The surface this binder covers is mostly helical. It presents hydrophobic side chains alongside acidic and basic ones, and includes a loop at the end of the chain. It belongs to a bacterial chemotaxis protein, and the binder is a nanobody (VHH) that reaches it with all three of its binding loops, CDR1, CDR2 and CDR3.

Target sequence: MSKDSKTLLVGIFDQLRVLRATVAELESVAEIEVDALRGRQTVDVDDSIHLSFMKLQDQIGEMEETLATIAEATGEIPKL

Starting nanobody: QVQLQESGGGLVAAGGSLRLSCAASGNINYLALMGWYRQAPGKERELVASIFYSGKAKYADSVKGRFTISRDNAKNTVYLAMASLKPEDTAVYYCAAIENLGSLLGQRDTDDYEYWGQGTQVTVSS

Predicted starting complex, target first:
């Protein structure tokens, strides 16, 4: 397995993992601040924010899956 | 950290159907890949089917058209619907999962999944 190719793949997967964790942290902070500013009566706004963060998490996941498919095709990870 | 629990195994006549379930629990809510492996007596463990978080599924040639893998991400649960069962499908079926797809880099072996269940027996009588 090419050292340069494996190093780039490890780096990209790690960046995506960190991005996912950071997005989850932002969601947690955002929910606390929204609750503090507007009170508890605006449940529909909380649901919309949660759905938006879920979409962002899904998009990050799709990038990971595409990268894994590329890595599988080049023989850098085993058949999934 | 993450625990996998299989259910739904049992004895079924050839041509019959079974549905396996595997629920994940613990600290982790995102499982990038879940799958089913099986091991018959005296044989090596083999991949049966796998499914990404997105729902994209892959199958071993020996089960294509007969088995369907699906998952419910809200419950962190994966299913294996098995139809047209044959005696050669007799095995212990194991649930497996990967949290981070990057953990597979540099490996050439299907035993690289991070989490494994204890297995459920499927026996197909002729």
């Amino acid at each position: 397995m090419s050292k340069d190719s494996k190093t780039l793949l490890v780096g990209i997967f790690d960046q995506l993992r960190v991005l996912r964790a950071t997005v989850a942290e932002l969601e947690s902070v955002a929910e606390i601040e929204v609750d503090a500013l507007r009170g508890r009566q605006t449940v529909d706004v909380d649901d919309s924010i949660h759905l938006s963060f879920m979409k962002l998490q899904d998009q990050i996941g799709e990038m990971e899956e595409t990268l894994a498919t590329i890595a599988e095709a080049t023989g850098e990870i085993p058949k999934l | 950290q993450v625990q996998l629990q299989e259910s739904g195994g049992g004895l079924v006549a050839a041509g019959g159907s079974l549905r396996l379930s595997c629920a994940a629990s613990g600290n982790i809510n995102y499982l990038a890949l879940m799958g089913w492996y099986r091991q018959a007596p005296g044989k090596e463990r083999e991949l049966v089917a796998s499914i990404f978080y997105s729902g994209k599924a892959k199958y071993a040639d020996s089960v294509k058209g007969r088995f369907t893998i699906s998952r419910d991400n809200a419950k962190n649960t994966v299913y294996l619907a098995m139809a047209s069962l044959k005696p050669e499908d007799t095995a212990v079926y194991y649930c497996a999962a990967i949290e981070n797809l990057g953990s597979l880099l540099g490996q050439r072996d299907t035993d690289d999944y991070e989490y494994w269940g204890q297995g459920t027996q499927v026996t197909v009588s002729s």

Residues are numbered sequentially along each chain, not by an antibody scheme. All structures and effects here are computed, not measured by experiment. Each variant is made from the best design so far, called the parent, and is compared with it.

Variant Y53R, assessed against the target, shows a predicted gain in affinity. In the binder's CDR2, Tyr53 only grazes the target's Asp58 and Glu65, and Arg53 grazes Glu65 alone, while binder Leu33 loses its packing on target Leu80. The contacts do not explain the gain, though a positive charge may suit this acidic neighborhood even without a salt bridge. This variant becomes the parent.

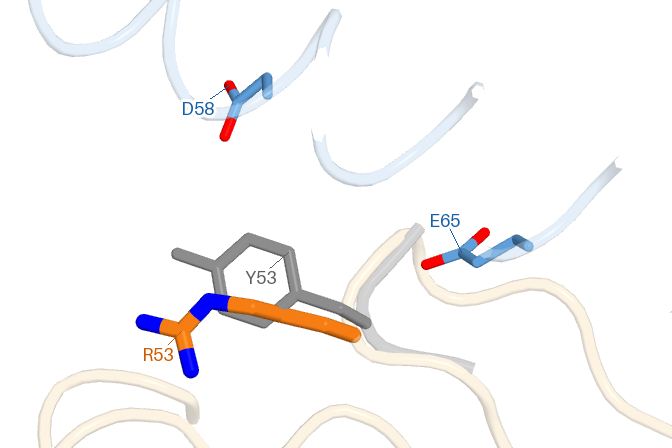
Y53R near target Asp58 and Glu65, with the old side chain in gray, the new one in orange and the target's residues in blue. Dashes in these pictures mark polar contacts in a single prediction; only those that persist from model to model count as bonds in the text.

Predicted affinity for the variant with L33I, L101V and R108M goes down sharply, and no reliable pose emerges. In the parent, CDR3's Leu101 packs against target Phe13, Glu64, Glu65 and Ala68, Arg108 hydrogen-bonds to the backbone of target Gly75, and CDR1's Leu33 brushes target Leu80. Valine has less reach than leucine, and methionine lacks arginine's hydrogen-bond donors, but the effects cannot be separated. The parent stays.

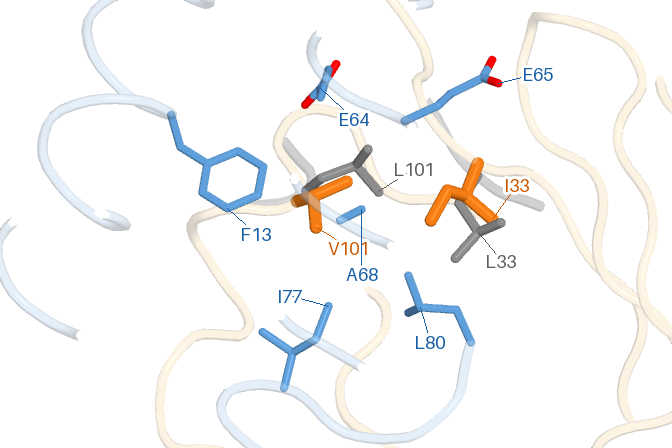
L101V and L33I, with target Phe13, Glu64, Glu65, Ala68 and Leu80.

Versus the parent, G102F is predicted to bind worse. CDR3's Gly102 hardly reaches target Phe13, whereas the new ring lies against target Val10, Phe13 and Asp14. Next door, however, binder Leu101 loses target Ala68, so in this setting the ring may gain its contacts at a neighbor's expense. The edit is set aside.

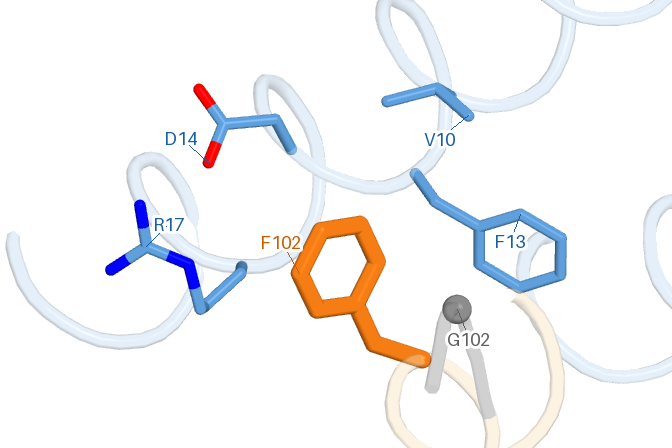
G102F beside target Val10, Phe13, Asp14 and Arg17.

By the model's reckoning, the K58S variant is about as good a binder as the parent. Lys58 in CDR2 forms a salt bridge with target Glu72 and rests on target Leu80; serine keeps only a faint touch on Leu80. The bridge apparently adds little, as is common when water competes for the charges. The parent keeps its lysine.

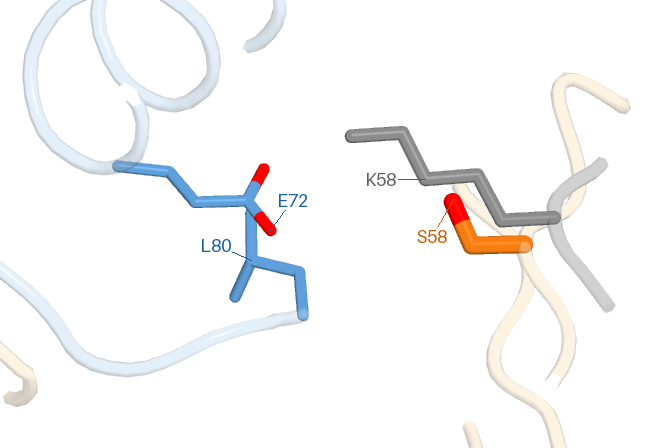
K58S with target Glu72 and Leu80.

Introduced into this binder, S50Q is predicted to be a roughly neutral change. Both serine and glutamine at this CDR2 position just skim target Leu80. Elsewhere, binder Asn100 and the Leu101 backbone gain hydrogen bonds to target Arg20 and Glu64, respectively, and binder Leu104 settles on Leu80. The Lys58 salt bridge and Leu101's packing on target Phe13 disappear, which may cancel those gains. The edit is not kept.

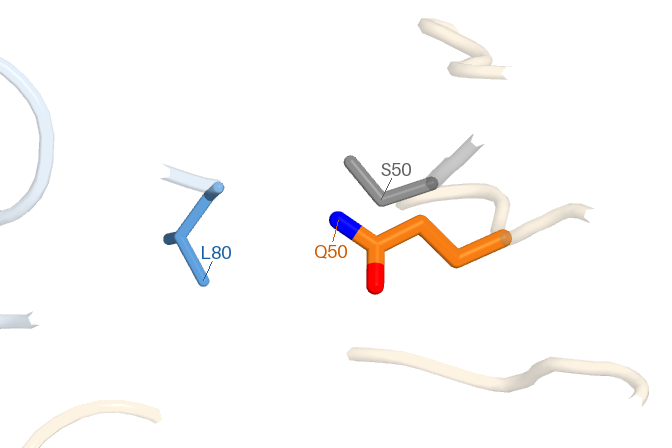
S50Q next to target Leu80.

Together, S54N, K58R, N100D and Q107G are computed to destabilize the complex. In CDR2, Ser54 hydrogen-bonds to target Glu65 through both backbone and side chain; asparagine bonds to target Glu62 instead and merely packs on Glu65. Binder Arg58 keeps the bridge to target Glu72 and adds a hydrogen bond to target Thr69. In CDR3, Asp100 turns a light touch on target Arg17 into a salt bridge, Gly107 gives up slight contacts, and Leu101 loses target Glu65 and Ala68. The new polar links seem not to repay the losses around Glu65, and the parent stays.

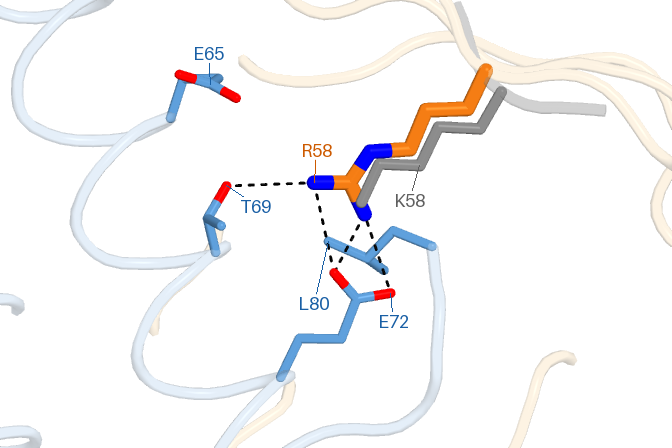
K58R among target Glu65, Thr69, Glu72 and Leu80.

The variant with Y30A, S50D, F52H and Q107N shows a large predicted loss in affinity and has no dependable pose. In the parent, CDR1's Tyr30 lies against target Arg20 and CDR2's Phe52 against target Glu65 and Leu80, while binder Ser50 and Gln107 make only glancing contacts. Removing one ring, making another more polar and placing a charge near Leu80 could each contribute. None of the edits is kept.

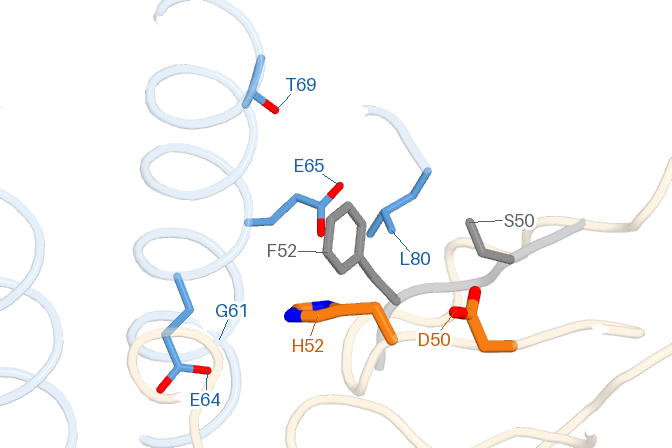
F52H and S50D, with target Glu64, Glu65, Thr69 and Leu80.

Predicted affinity for the L105G variant goes down. CDR3's Leu105 nestles among target Leu9, Val10, Phe13 and Ile77, while glycine only brushes target Lys6, Val10, Glu76 and Ile77. This single edit suggests that the hydrophobic patch needs a side chain to cover it. Leucine stays.

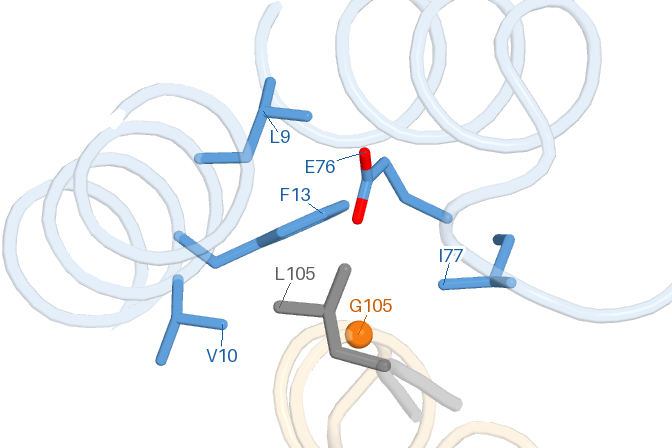
L105G at target Leu9, Val10, Phe13, Glu76 and Ile77.

Versus the parent, the variant with Y30F, L33V, L105M and G106D is expected to bind worse. Binder Phe30 still packs on target Arg20, and Val33 loses a marginal contact. Met105 covers much the same patch as leucine, trading target Ile77 for Lys6. CDR3's Gly106 makes a backbone-to-backbone hydrogen bond with target Glu76, and aspartate holds no steady contact there. That lost bond is a plausible cause, though it is not tested alone. The parent is unchanged.

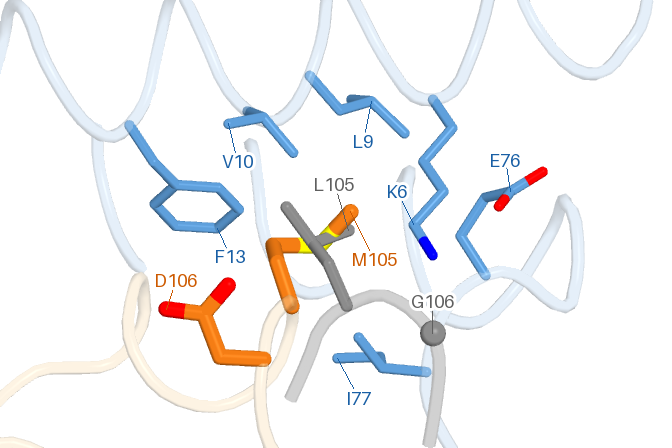
L105M and G106D, with target Lys6, Val10, Phe13, Glu76 and Ile77.

By the model's reckoning, the variant with N100R, G102A and Q107K binds about as well as the parent. All three CDR3 positions go from light touches to packing: Arg100 on target Arg20, Ala102 on target Phe13 and Lys107 on target Pro78. But the two arginines bring like charges together, and binder Leu101 loses Phe13, so gains and costs may balance. These edits are not carried forward.

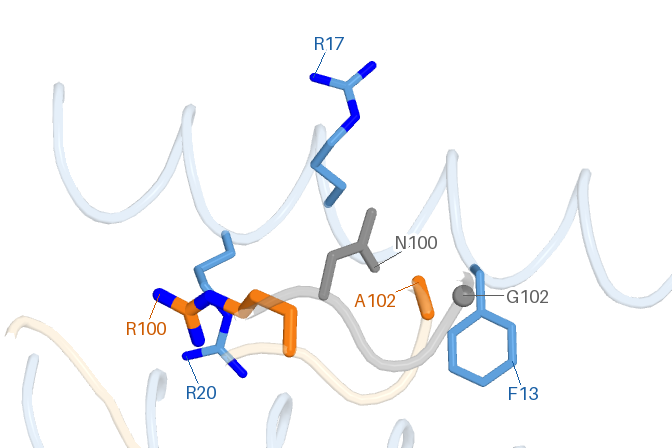
N100R and G102A near target Phe13, Arg17 and Arg20.

Introduced together, Y30R, S50D, R53N and G102T are a major predicted setback for binding. The pose shifts. Binder Arg30 makes a backbone hydrogen bond to target Arg20 where tyrosine packed, Asp50 has no steady contact, Asn53 skims several residues, and Thr102 packs on target Val10 and Phe13. Despite new contacts elsewhere, binder Phe52 leaves target Leu80, and both the Ser54 backbone and Leu101 lose their hold on target Glu65. Changing several charges at once may unseat the binder. The parent stays.

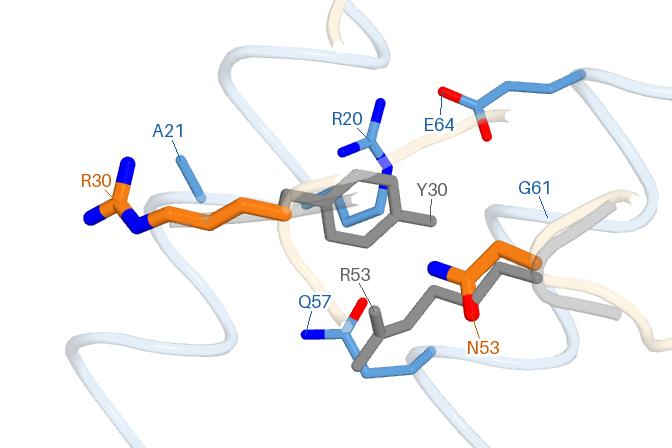
Y30R and R53N near target Arg20, Gln57, Gly61 and Glu64, with the old binder laid onto the new pose.

The computed outcome of Y30H, F52Y, S54I and G106R is a strongly destabilized complex, with no trustworthy pose. All four binder positions hold contacts in the parent: Tyr30 with target Arg20, Phe52 with target Glu65 and Leu80, Ser54 with Glu65, and Gly106 with target Glu76. Isoleucine cannot make serine's side-chain hydrogen bond, and arginine may crowd the backbone pairing, but no single cause can be picked out. The variant is dropped.

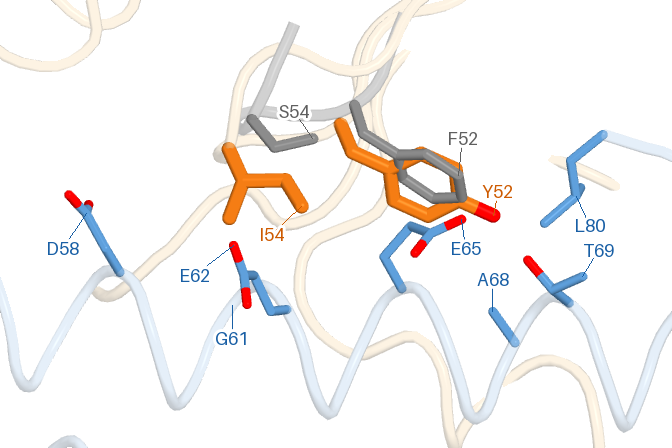
S54I and F52Y, with target Glu62, Glu65, Ala68, Thr69 and Leu80.

Variant L101F, assessed against the target, shows a predicted gain in affinity. The ring keeps leucine's contacts with target Phe13, Glu64, Glu65 and Ala68 and also reaches target Leu80, on which binder Leu33 packs again. A larger, flat hydrophobic side chain probably fills this space more completely. This variant becomes the parent.

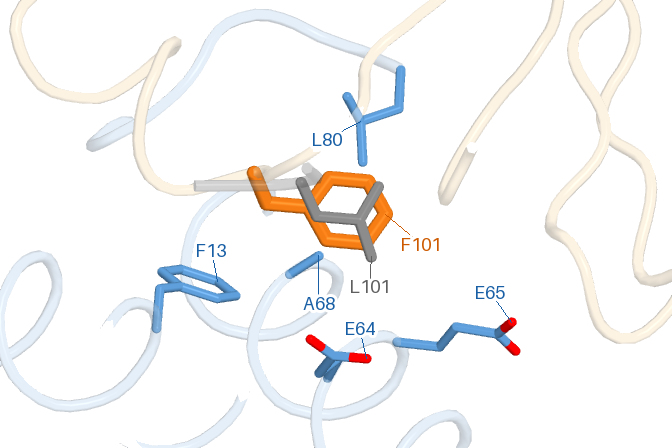
L101F among target Phe13, Glu64, Glu65, Ala68 and Leu80.

Predicted affinity for G102F, now made beside binder Phe101, goes down. Glycine lightly touches target Val10 and Phe13; the ring packs only on Val10, and Phe101 loses target Leu80. Once again the added bulk seems to disturb its neighbor, and the parent keeps its glycine.

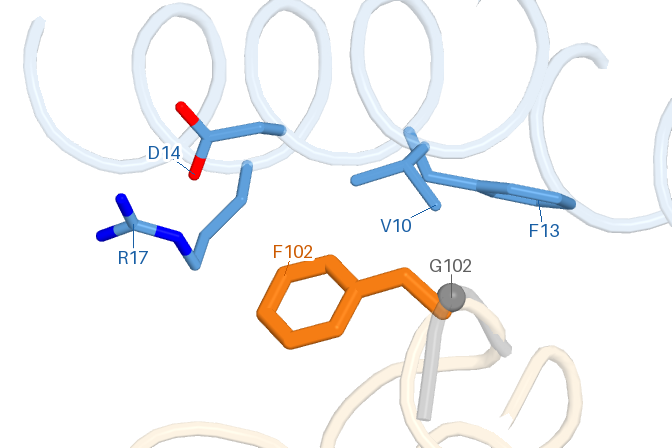
G102F with target Val10, Phe13, Asp14 and Arg17.

Versus the parent, the variant with N29S, Y30W and L105V is predicted to bind better. Binder position 29 has no steady contact before or after. Trp30 keeps tyrosine's packing on target Arg20 and extends to target Gln57. Val105 gives up target Leu9 and Glu76 but still covers Lys6, Val10, Phe13 and Ile77. The broader ring may help while valine remains hydrophobic enough, though the credit cannot be divided. All three edits enter the parent.

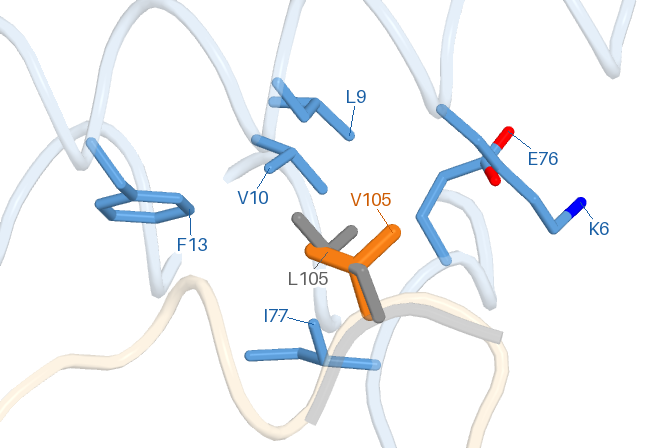
L105V against target Lys6, Leu9, Val10, Phe13, Glu76 and Ile77.

By the model's reckoning, the variant with G102F, T110G, D112G and E114D is a stronger binder than the parent. Where glycine made faint contacts, binder Phe102 packs on target Val10, Phe13 and Asp14. The other three CDR3 positions have no steady contact, and Asp112 had only brushed target Pro78. Binder Leu47, in the framework, and Lys58 gain packing on target Leu80, while binder Asn100 loses a hydrogen bond to the Phe13 backbone. Since G102F alone was unfavorable twice, its value may depend on context: the new glycines or the inherited Val105 could help the loop accommodate it. All four edits are carried forward.

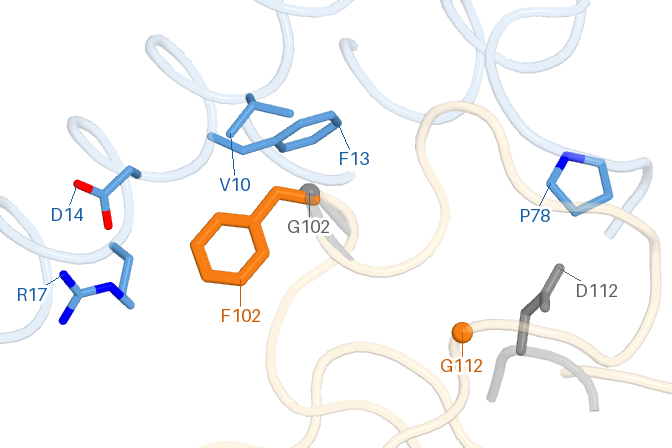
G102F and D112G, with target Val10, Phe13, Asp14 and Pro78.

Introduced into this binder, F52L, R53D, V105I and G106A are a severe predicted setback, leaving no reliable pose. In the parent, Phe52 packs on target Glu65 and Leu80, the Arg53 backbone bonds to Glu65, Val105 covers the hydrophobic patch, and Gly106 pairs with target Glu76. Aspartate beside Glu65 could be repelled, and alanine allows fewer backbone shapes than glycine, but these remain guesses. The parent stays.

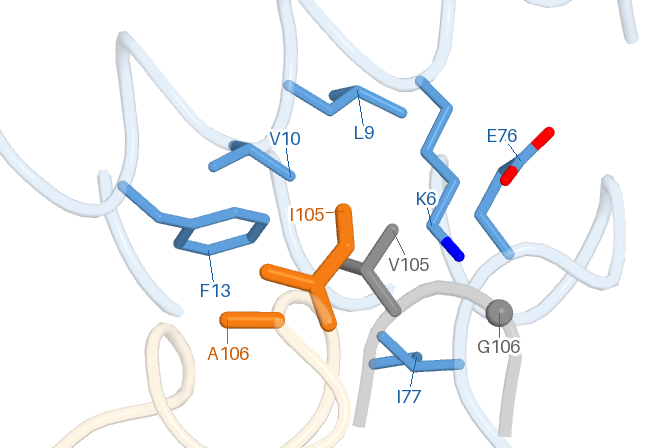
V105I and G106A, with target Lys6, Val10, Phe13, Glu76 and Ile77.

Together, V105E, G106N and D109E are computed to destabilize the complex greatly. The pose shifts, and none of these CDR3 positions keeps a steady contact: the hydrophobic packing at 105, the backbone bond at 106 and light touches at 109 all vanish. Binder Phe102 slides toward target Leu9 and Glu76, while binder Phe52 and Leu104 leave target Leu80 and Ile77, respectively. A charged glutamate is probably ill suited to the patch that valine covered. The edits are discarded.

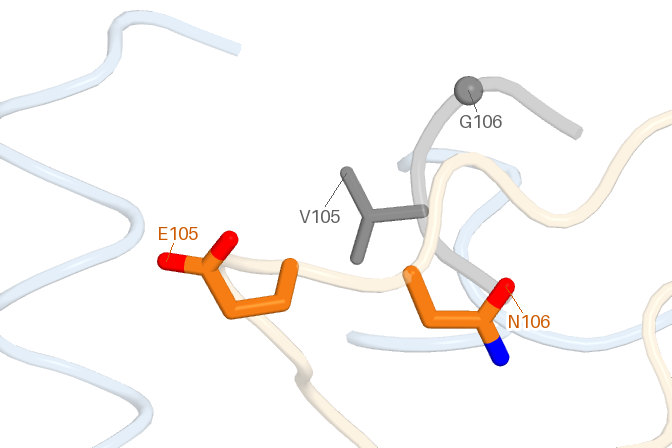
V105E and G106N, with the old binder laid onto the new pose and no target residue close enough to be drawn.

The best design overall carries N29S, Y30W, Y53R, L101F, G102F, L105V, T110G, D112G and E114D. It is predicted to bind far better than the starting nanobody, and its interface is modelled with confidence.

Final nanobody: QVQLQESGGGLVAAGGSLRLSCAASGNISWLALMGWYRQAPGKERELVASIFRSGKAKYADSVKGRFTISRDNAKNTVYLAMASLKPEDTAVYYCAAIENFFSLVGQRDGDGYDYWGQGTQVTVSS

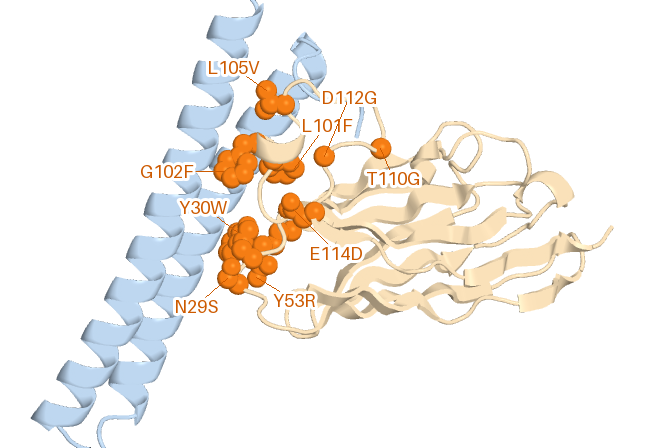
The whole final complex, with the target in pale blue, the binder in pale orange and the side chains that differ from the start as orange spheres.

Against this target, the predictions favor a hydrophobic CDR3 gathered around target Phe13. Binder position 101 does best with phenylalanine, which spans target Phe13, Glu64, Glu65 and Ala68. Position 105 wants a nonpolar side chain such as valine or leucine over target Val10, Phe13 and Ile77, with binder Leu104 also on Ile77. A ring at 102 appears in a favorable variant only alongside other loop changes.

Around that core, the predictions favor a broad aromatic residue at binder position 30 against target Arg20, and arginine over tyrosine at 53 near target Glu65. They also favor keeping binder Phe52 on target Glu65 and Leu80, Ser54 hydrogen-bonded to Glu65, and Gly106 paired with the backbone of target Glu76. Every variant replacing one of these three fares worse, although each carries other edits too. The salt bridge from binder Lys58 to target Glu72 appears dispensable. The changes to avoid are emptying position 105 or giving it a charge, adding bulk at 102 in isolation, and trading the contacts around target Glu65 for new polar links elsewhere.